The target is the archaeal tRNA(fMet)-specific endonuclease VapC, or possibly one domain of it: MIRMVEVLVDTSFIIAMANIPIKGMDRLEVKLGRVEFLIPDVVVKELERIAIDAGVKRAREARAALQLIYDARFRSKARMIDITKVSDTEGKSAKEGKVGSKVDDLIVGYAESAGCYVATLDREMIRRLRGRCAGIITLQDDTLTIA

The starting binder is a nanobody (VHH) of 126 residues: EVQLVESGGGLVQAGDSLRLSCTASGRTLRTYFVAWFRQAPGKEREFVSVIYGAAGIIDYADSVRGRFSISADSAKNTVYLQMNSLKPEDTAVYYCAVGSLADLTSPGIPEAYAHWGQGTQVTVSS

Predicted starting complex, target first:
């Protein structure tokens, strides 16, 4: 049985995957096992908002991410999930007029509850997740690393 | 909740053109997969075309590629299916359907779409 590792992606990471030729997946999988990407519904909705409402460059980047999510080759290594049903005990007070986006808070809450990996480029997300999930995958230049 | 109304069907002769419209209320269509399906008597519902405006995705069934064209007017919250060079085998009830990227297993499968219009009849005579 091949070992599977679930990796929750945020908006920053999926945009990078669609717009940068990412390196280091083979090495990461040797270390961790076969990666399955978890694509939160809220990340898809955020990408759609950006593709419709943002400036030209950022809208193009979000559109490329949506095209990647649609691609059958990518979807064979991924699945969609609803992270809004995870306990929000740690996020409750913070969400109600504090720092972070609602999407970011949901990602942190899900990752902590599920004990999965999180893939993100956002330094604030890395800071928030340290010690609270199975591990953090990010990019150093164009190469996947464990933060 | 989204509600869909199709219009533009009718009786035409082979070689004619028609334009179908699918207008939505309640939600913008730009964030949905909007598909046209058709069903001829005694047959199963068949994929015709799909548009996903947020990502600029458009696709067609092979049987209509080059003859049919799908487009959207965001201001009117409407998706159009321009049908040119109509043939008798295009005779069917045409349905508009919407689905989301998060729930879509395949754009060509009717079960992937959560909301459907009532349909509009297109009849193409010889």
């Amino acid at each position: 049985m091949i070992r599977m590792v679930e990796v929750l992606v945020d908006t920053s990471f999926i945009i990078a995957m669609a717009n940068i030729p990412i390196k280091g997946m083979d090495r990461l999988e040797v270390k961790l096992g076969r990666v399955e990407f978890l694509i939160p519904d809220v990340v898809v909705k955020e990408l759609e908002r950006i593709a419709i409402d943002a400036g030209v460059k950022r809208a193009r980047e979000a559109r490329a991410a949506l095209q990647l999510i649609y691609d059958a080759r990518f979807r064979s290594k991924a699945r969609m999930i609803d992270i809004t049903k995870v306990s929000d005990t740690e996020g409750k007070s913070a969400k109600e007029g504090k720092v972070g986006s609602k999407v970011d808070d949901l990602i942190v809450g899900y990752a902590e509850s599920a004990g999965c990996y999180v893939a993100t480029l956002d330094r604030e997300m890395i800071r928030r997740l340290r010690g609270r999930c199975a591990g953090i995958i990010t990019l150093q230049d164009d190469t996947l690393t464990i933060a | 909740e989204v509600q869909l109304v199709e219009s533009g069907g009718g009786l035409v002769q082979a070689g004619d053109s028609l334009r179908l419209s699918c207008t939505a209320s309640g939600r913008t269509l730009r964030t949905y997969f909007v598909a046209w399906f058709r069903q001829a008597p005694g047959k199963e519902r068949e994929f015709v075309s799909v548009i996903y405006g947020a990502a600029g995705i458009i696709d067609y069934a092979d049987s209509v590629r080059g003859r049919f064209s799908i487009s959207a007017d965001s201001a009117k919250n409407t998706v159009y299916l321009q049908m040119n060079s109509l043939k008798p085998e295009d005779t069917a009830v045409y349905y508009c359907a919407v689905g989301s990227l998060a729930d879509l297993t395949s754009p060509g499968i009717p079960e992937a779409y959560a909301h459907w219009g009532q349909g509009t009849q297109v009849t193409v005579s010889s």

The site is mostly helical. The target's helices supply the charged D41, K45, E48, R63 and R75, the polar Q67, the aromatic Y70 and the nonpolar V44, A51, I52 and L66. M80 and I81 lie on a strand, and D82 in a loop. All three of the nanobody's binding loops, CDR1 to CDR3, reach the target, and residues are numbered sequentially along each chain, not by an antibody scheme. Every structure and outcome here is a computed prediction, unverified by measurement.

Each design makes one change to the running best, which at first is the starting nanobody.

The first change is L104P in CDR3, where the leucine's backbone forms a hydrogen bond with the target's R75. There is reason to expect that L104P makes binding much weaker. The model cannot place this variant on the target with confidence, so there are no new contacts to read. Proline has no backbone NH and restricts how a loop bends, and either could disturb the approach to R75.

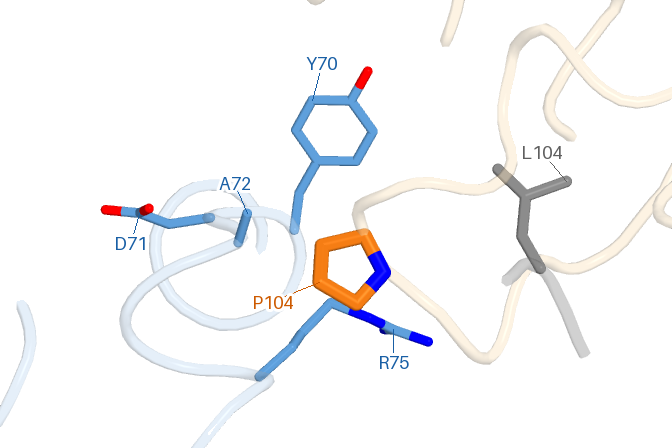
L104P laid onto the earlier design's pose, with the old side chain in gray, the new one in orange and the target's Y70, D71, A72 and R75 in blue. Here and below, any dashes link polar atoms that lie close in one sampled model; the text goes by what most predictions agree on, which may be fewer bonds.

Next is I57F in CDR2, where the isoleucine rests against the target's Y70. The predicted result is a large loss of affinity, again with no dependable placement. Two aromatic rings can pair well, but phenylalanine is longer and flatter than isoleucine and may not fit the same space.

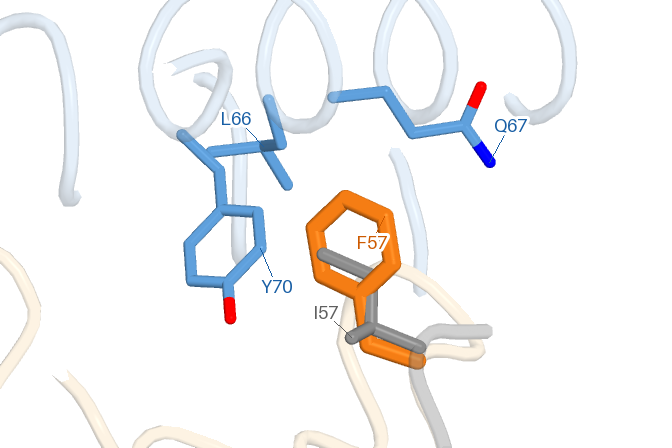
I57F with the target's L66, Q67 and Y70.

Y52N replaces a CDR2 tyrosine that hydrogen-bonds to the target's E48. This variant shows much poorer predicted binding, and how it would sit on the target is unclear. Asparagine can also donate a hydrogen bond, but it is probably too short to offer one from the same spot, and it gives up the ring's broad surface.

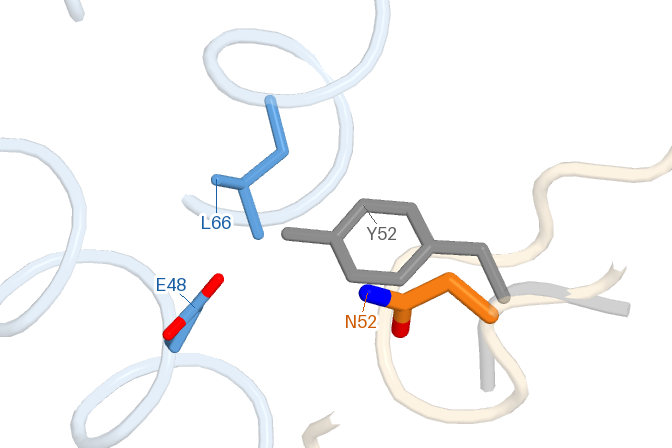
Y52N with the target's E48 and L66.

A55V changes a CDR2 alanine that touches the target's L66 and makes a backbone hydrogen bond to Q67. In the model, A55V renders the binder far less sticky, and no reliable complex emerges. With the backbone already so close to the target, there may be no room for a branched side chain.

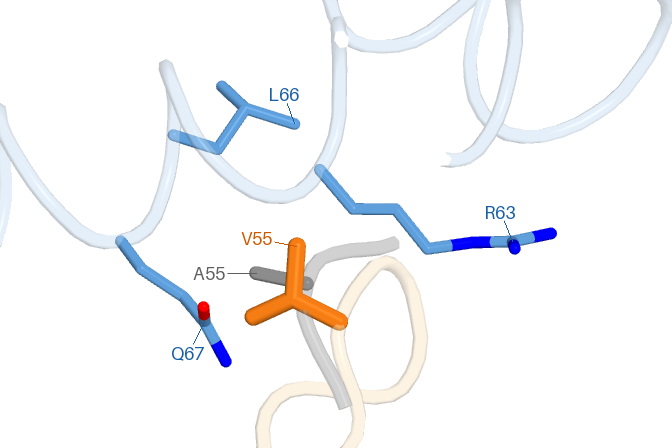
A55V with the target's R63, L66 and Q67.

One position over, A54V changes an alanine that only grazes the target's E48, A51, R63 and L66. We can expect A54V to make binding stronger. The valine settles against E48, I52 and L66, so its extra methyl groups seem to fill space that alanine leaves empty. The same substitution can thus have opposite effects at neighboring positions. This design becomes the running best.

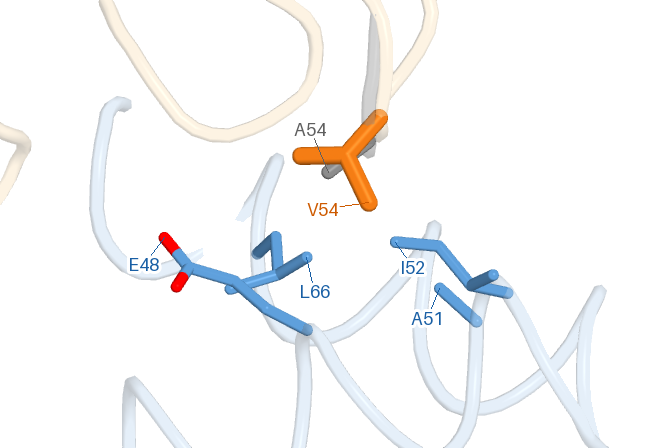
A54V with the target's E48, A51, I52 and L66.

With V54 in place, F33P changes a CDR1 phenylalanine that lies against the target's Y70. The prediction is a loss of affinity. Proline makes no lasting contact with the target. The binder's L104 picks up contact with Y70, but its T31 comes away from E48 and its V54 from L66. Removing the aromatic ring appears to unsettle the interface beyond position 33.

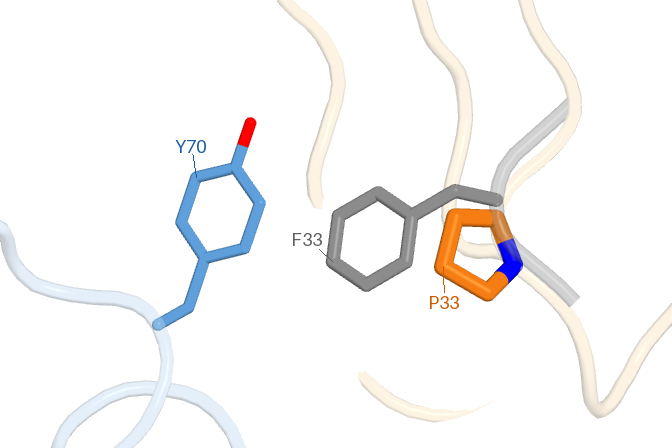
F33P with the target's Y70.

F33G swaps the same Y70-facing phenylalanine for glycine. This variant shows poorer binding in the model. Glycine also holds no contact, and the contacts of CDR3 shift: A102 meets the target's M80, L104 meets Y70, and the backbone hydrogen bond to R75 passes from L104 to T105. V54 again loses L66. Since both rigid proline and flexible glycine fall short, the missing ring is the likeliest common cause, and F33 stays.

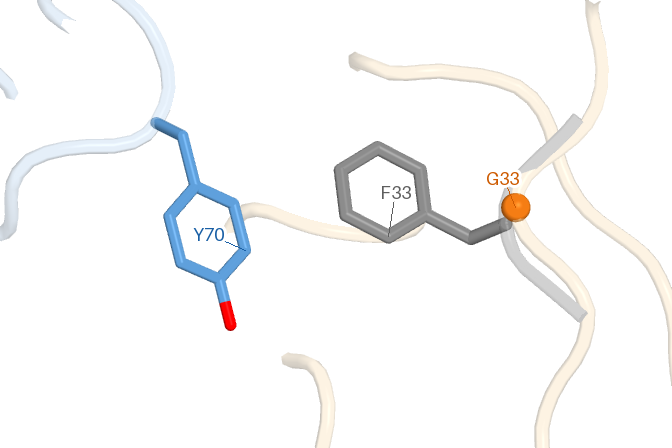
F33G with the target's Y70.

Also in CDR1, T31W changes a threonine that sits against the target's E48. There are grounds to expect that T31W makes binding much weaker. The model finds no convincing arrangement for the pair, plausibly because tryptophan is too bulky for a place that a small polar side chain already reaches.

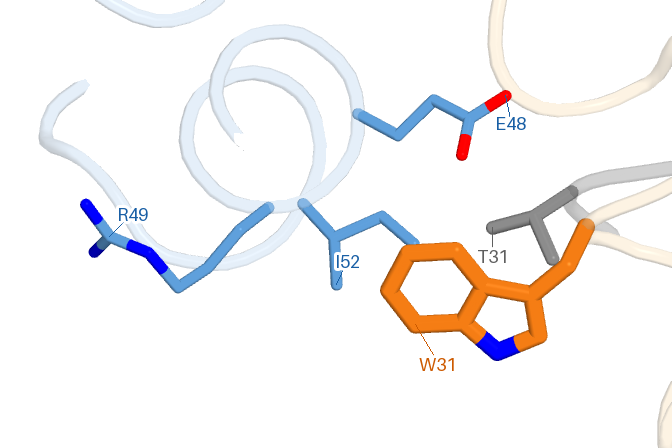
T31W with the target's E48, R49 and I52.

Y52W returns to the binder's tyrosine that hydrogen-bonds to E48. The variant comes with a predicted drop in affinity. Tryptophan lies against the target's L66 and Y70, but the bond to E48 is gone. A large ring seems able to keep the complex together, though its nonpolar contacts apparently do not make up for the tyrosine's hydroxyl.

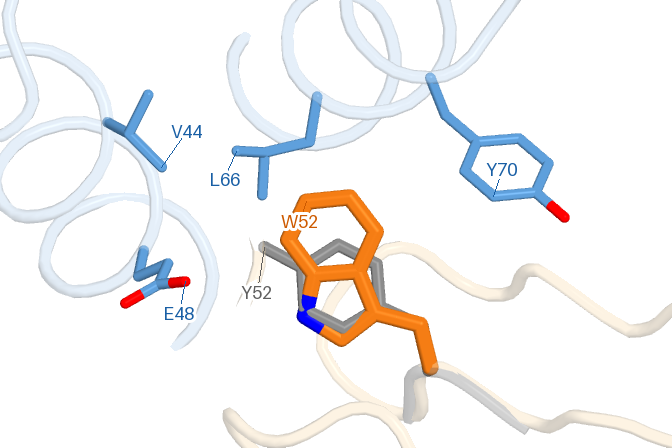
Y52W with the target's V44, E48, L66 and Y70.

Y52K puts a positive charge in place of that same partner of E48. The Y52K variant shows much poorer computed binding, with no trustworthy placement. Lysine could in principle pair with glutamate, but it is flexible and has no ring. Taken together, the three substitutions suggest that position 52 needs both an aromatic surface and a well-placed hydrogen bond donor, which tyrosine supplies.

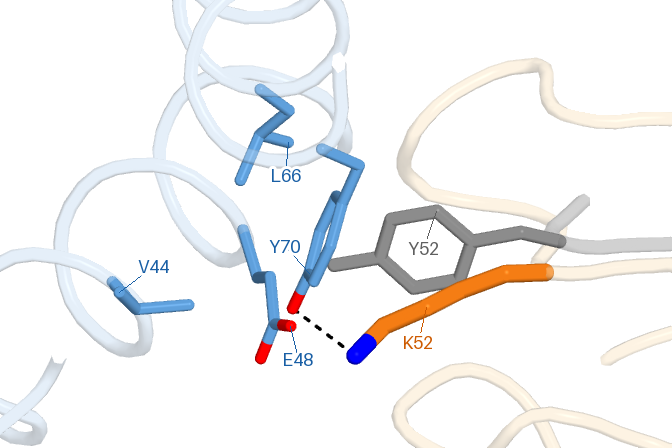
Y52K with the target's V44, E48, L66 and Y70.

A102R changes a CDR3 alanine that touches the target's D41. As modelled, A102R renders the binder stickier. The arginine forms a salt bridge with D41 while lying against it and against M80 and I81, and the binder's neighboring L101 also gains contact with M80. Arginine probably suits this spot because its charged tip complements the acid while its long stem covers nonpolar surface. The running best now carries A54V and A102R.

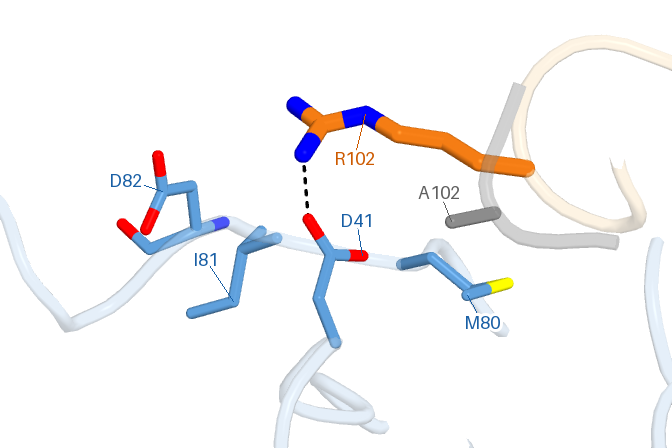
A102R with the target's D41, M80, I81 and D82.

L104P is tried again on this new background, where the leucine's backbone still bonds to the target's R75. Here the expectation is that L104P makes binding much weaker. This time there is a structure to inspect, and the proline only brushes R75. The binder's Y52 gains contact with Y70, but R102 loses its close fit against D41 and I81. That supports the idea that proline distorts CDR3, at a cost to the residues around it.

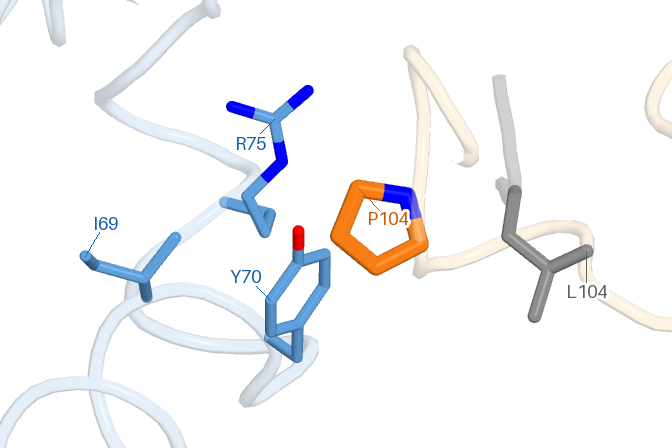
L104P with the target's I69, Y70 and R75.

Further along CDR3, P107L changes a proline that, in the running best, only skims the target's Y70. The predicted outcome is lower affinity. Leucine does make contact with Y70, yet the binder's L101 loses a backbone hydrogen bond to R75 and R102 loses I81. The new contact may come at the price of shifting the rest of the loop.

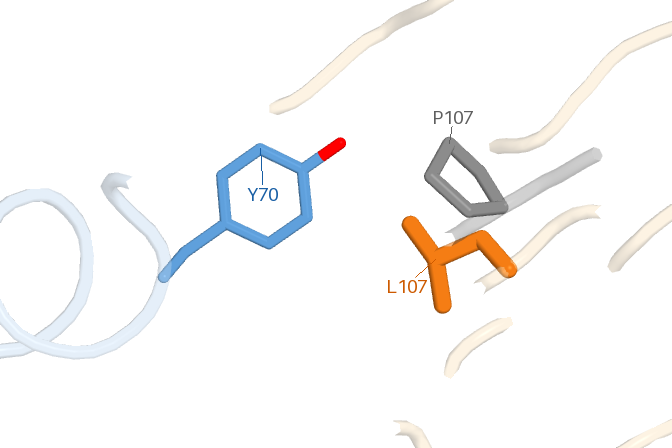
P107L with the target's Y70.

P107V replaces the same proline at the edge of Y70 with valine. This variant shows better predicted binding. The valine itself has no persistent contact with the target. Elsewhere, the binder's Y52 gains contact with Y70, and new backbone hydrogen bonds join L101 to Y70 and R102 to R75. Meanwhile V54 loses the target's I52, I57 loses Q67 and L101 loses I69. The benefit looks indirect: valine may let the loop settle differently without pushing against Y70 as the longer leucine might. P107V joins the running best.

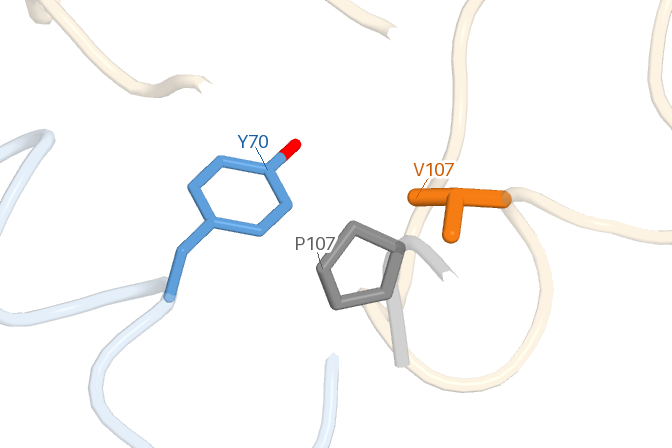
P107V with the target's Y70.

Y32D changes a CDR1 tyrosine that has no regular contact with the target. In the model, Y32D leaves the binder about as sticky as before. The aspartate does not engage the target either, which probably explains why so different a side chain matters so little. The running best keeps Y32.

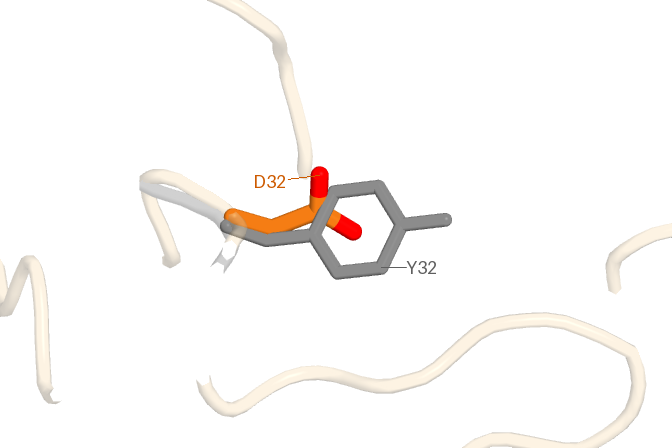
Y32D, with no target residue close enough to be drawn.

The best design overall combines A54V, A102R and P107V. It is predicted to bind far better than the starting nanobody, and its interface is modelled with confidence.

Its sequence is: EVQLVESGGGLVQAGDSLRLSCTASGRTLRTYFVAWFRQAPGKEREFVSVIYGVAGIIDYADSVRGRFSISADSAKNTVYLQMNSLKPEDTAVYYCAVGSLRDLTSVGIPEAYAHWGQGTQVTVSS

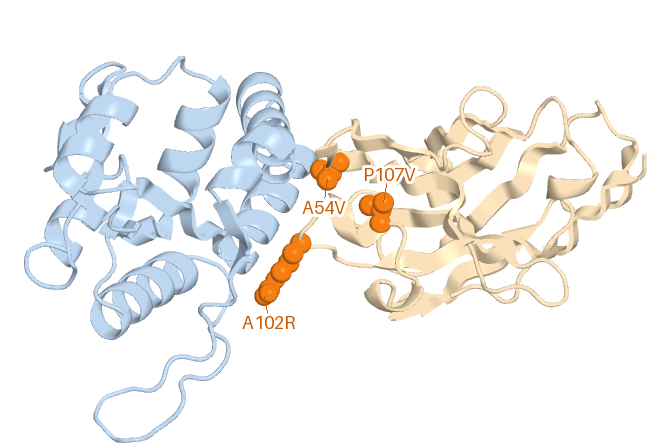
The whole final complex, with the target in pale blue, the binder in pale orange and the side chains that differ from the start as orange spheres.

The predictions favor a binder built around the target's Y70. The binder's F33, Y52, I57 and L104 all lie against it, and the backbone of L101 bonds to it. Among the side chains tried, position 33 does best with an aromatic ring, 57 with a branched aliphatic group, and 52 with tyrosine, which also hydrogen-bonds to the target's E48.

Around E48 and L66, the predictions favor a close match in size. Valine at binder position 54 touches both and bonds through its backbone to R63, while alanine at 55 keeps a backbone bond to Q67. The small T31 rests on E48, and R30, which was never varied, rests on the target's I52.

In CDR3, they favor arginine at 102 to pair with the target's D41, cover M80 and I81, and make a backbone bond to R75. The untested D103 adds a salt bridge to R75. Valine is preferred at 107, apparently for its effect on the loop.

The changes to avoid, by these predictions, are extra bulk at binder positions 31, 55 and 57, loss of the ring at 33, replacement of the tyrosine at 52, proline at 104 and leucine at 107. An added contact or a promising charge seems to help only when the rest of the interface can accommodate it.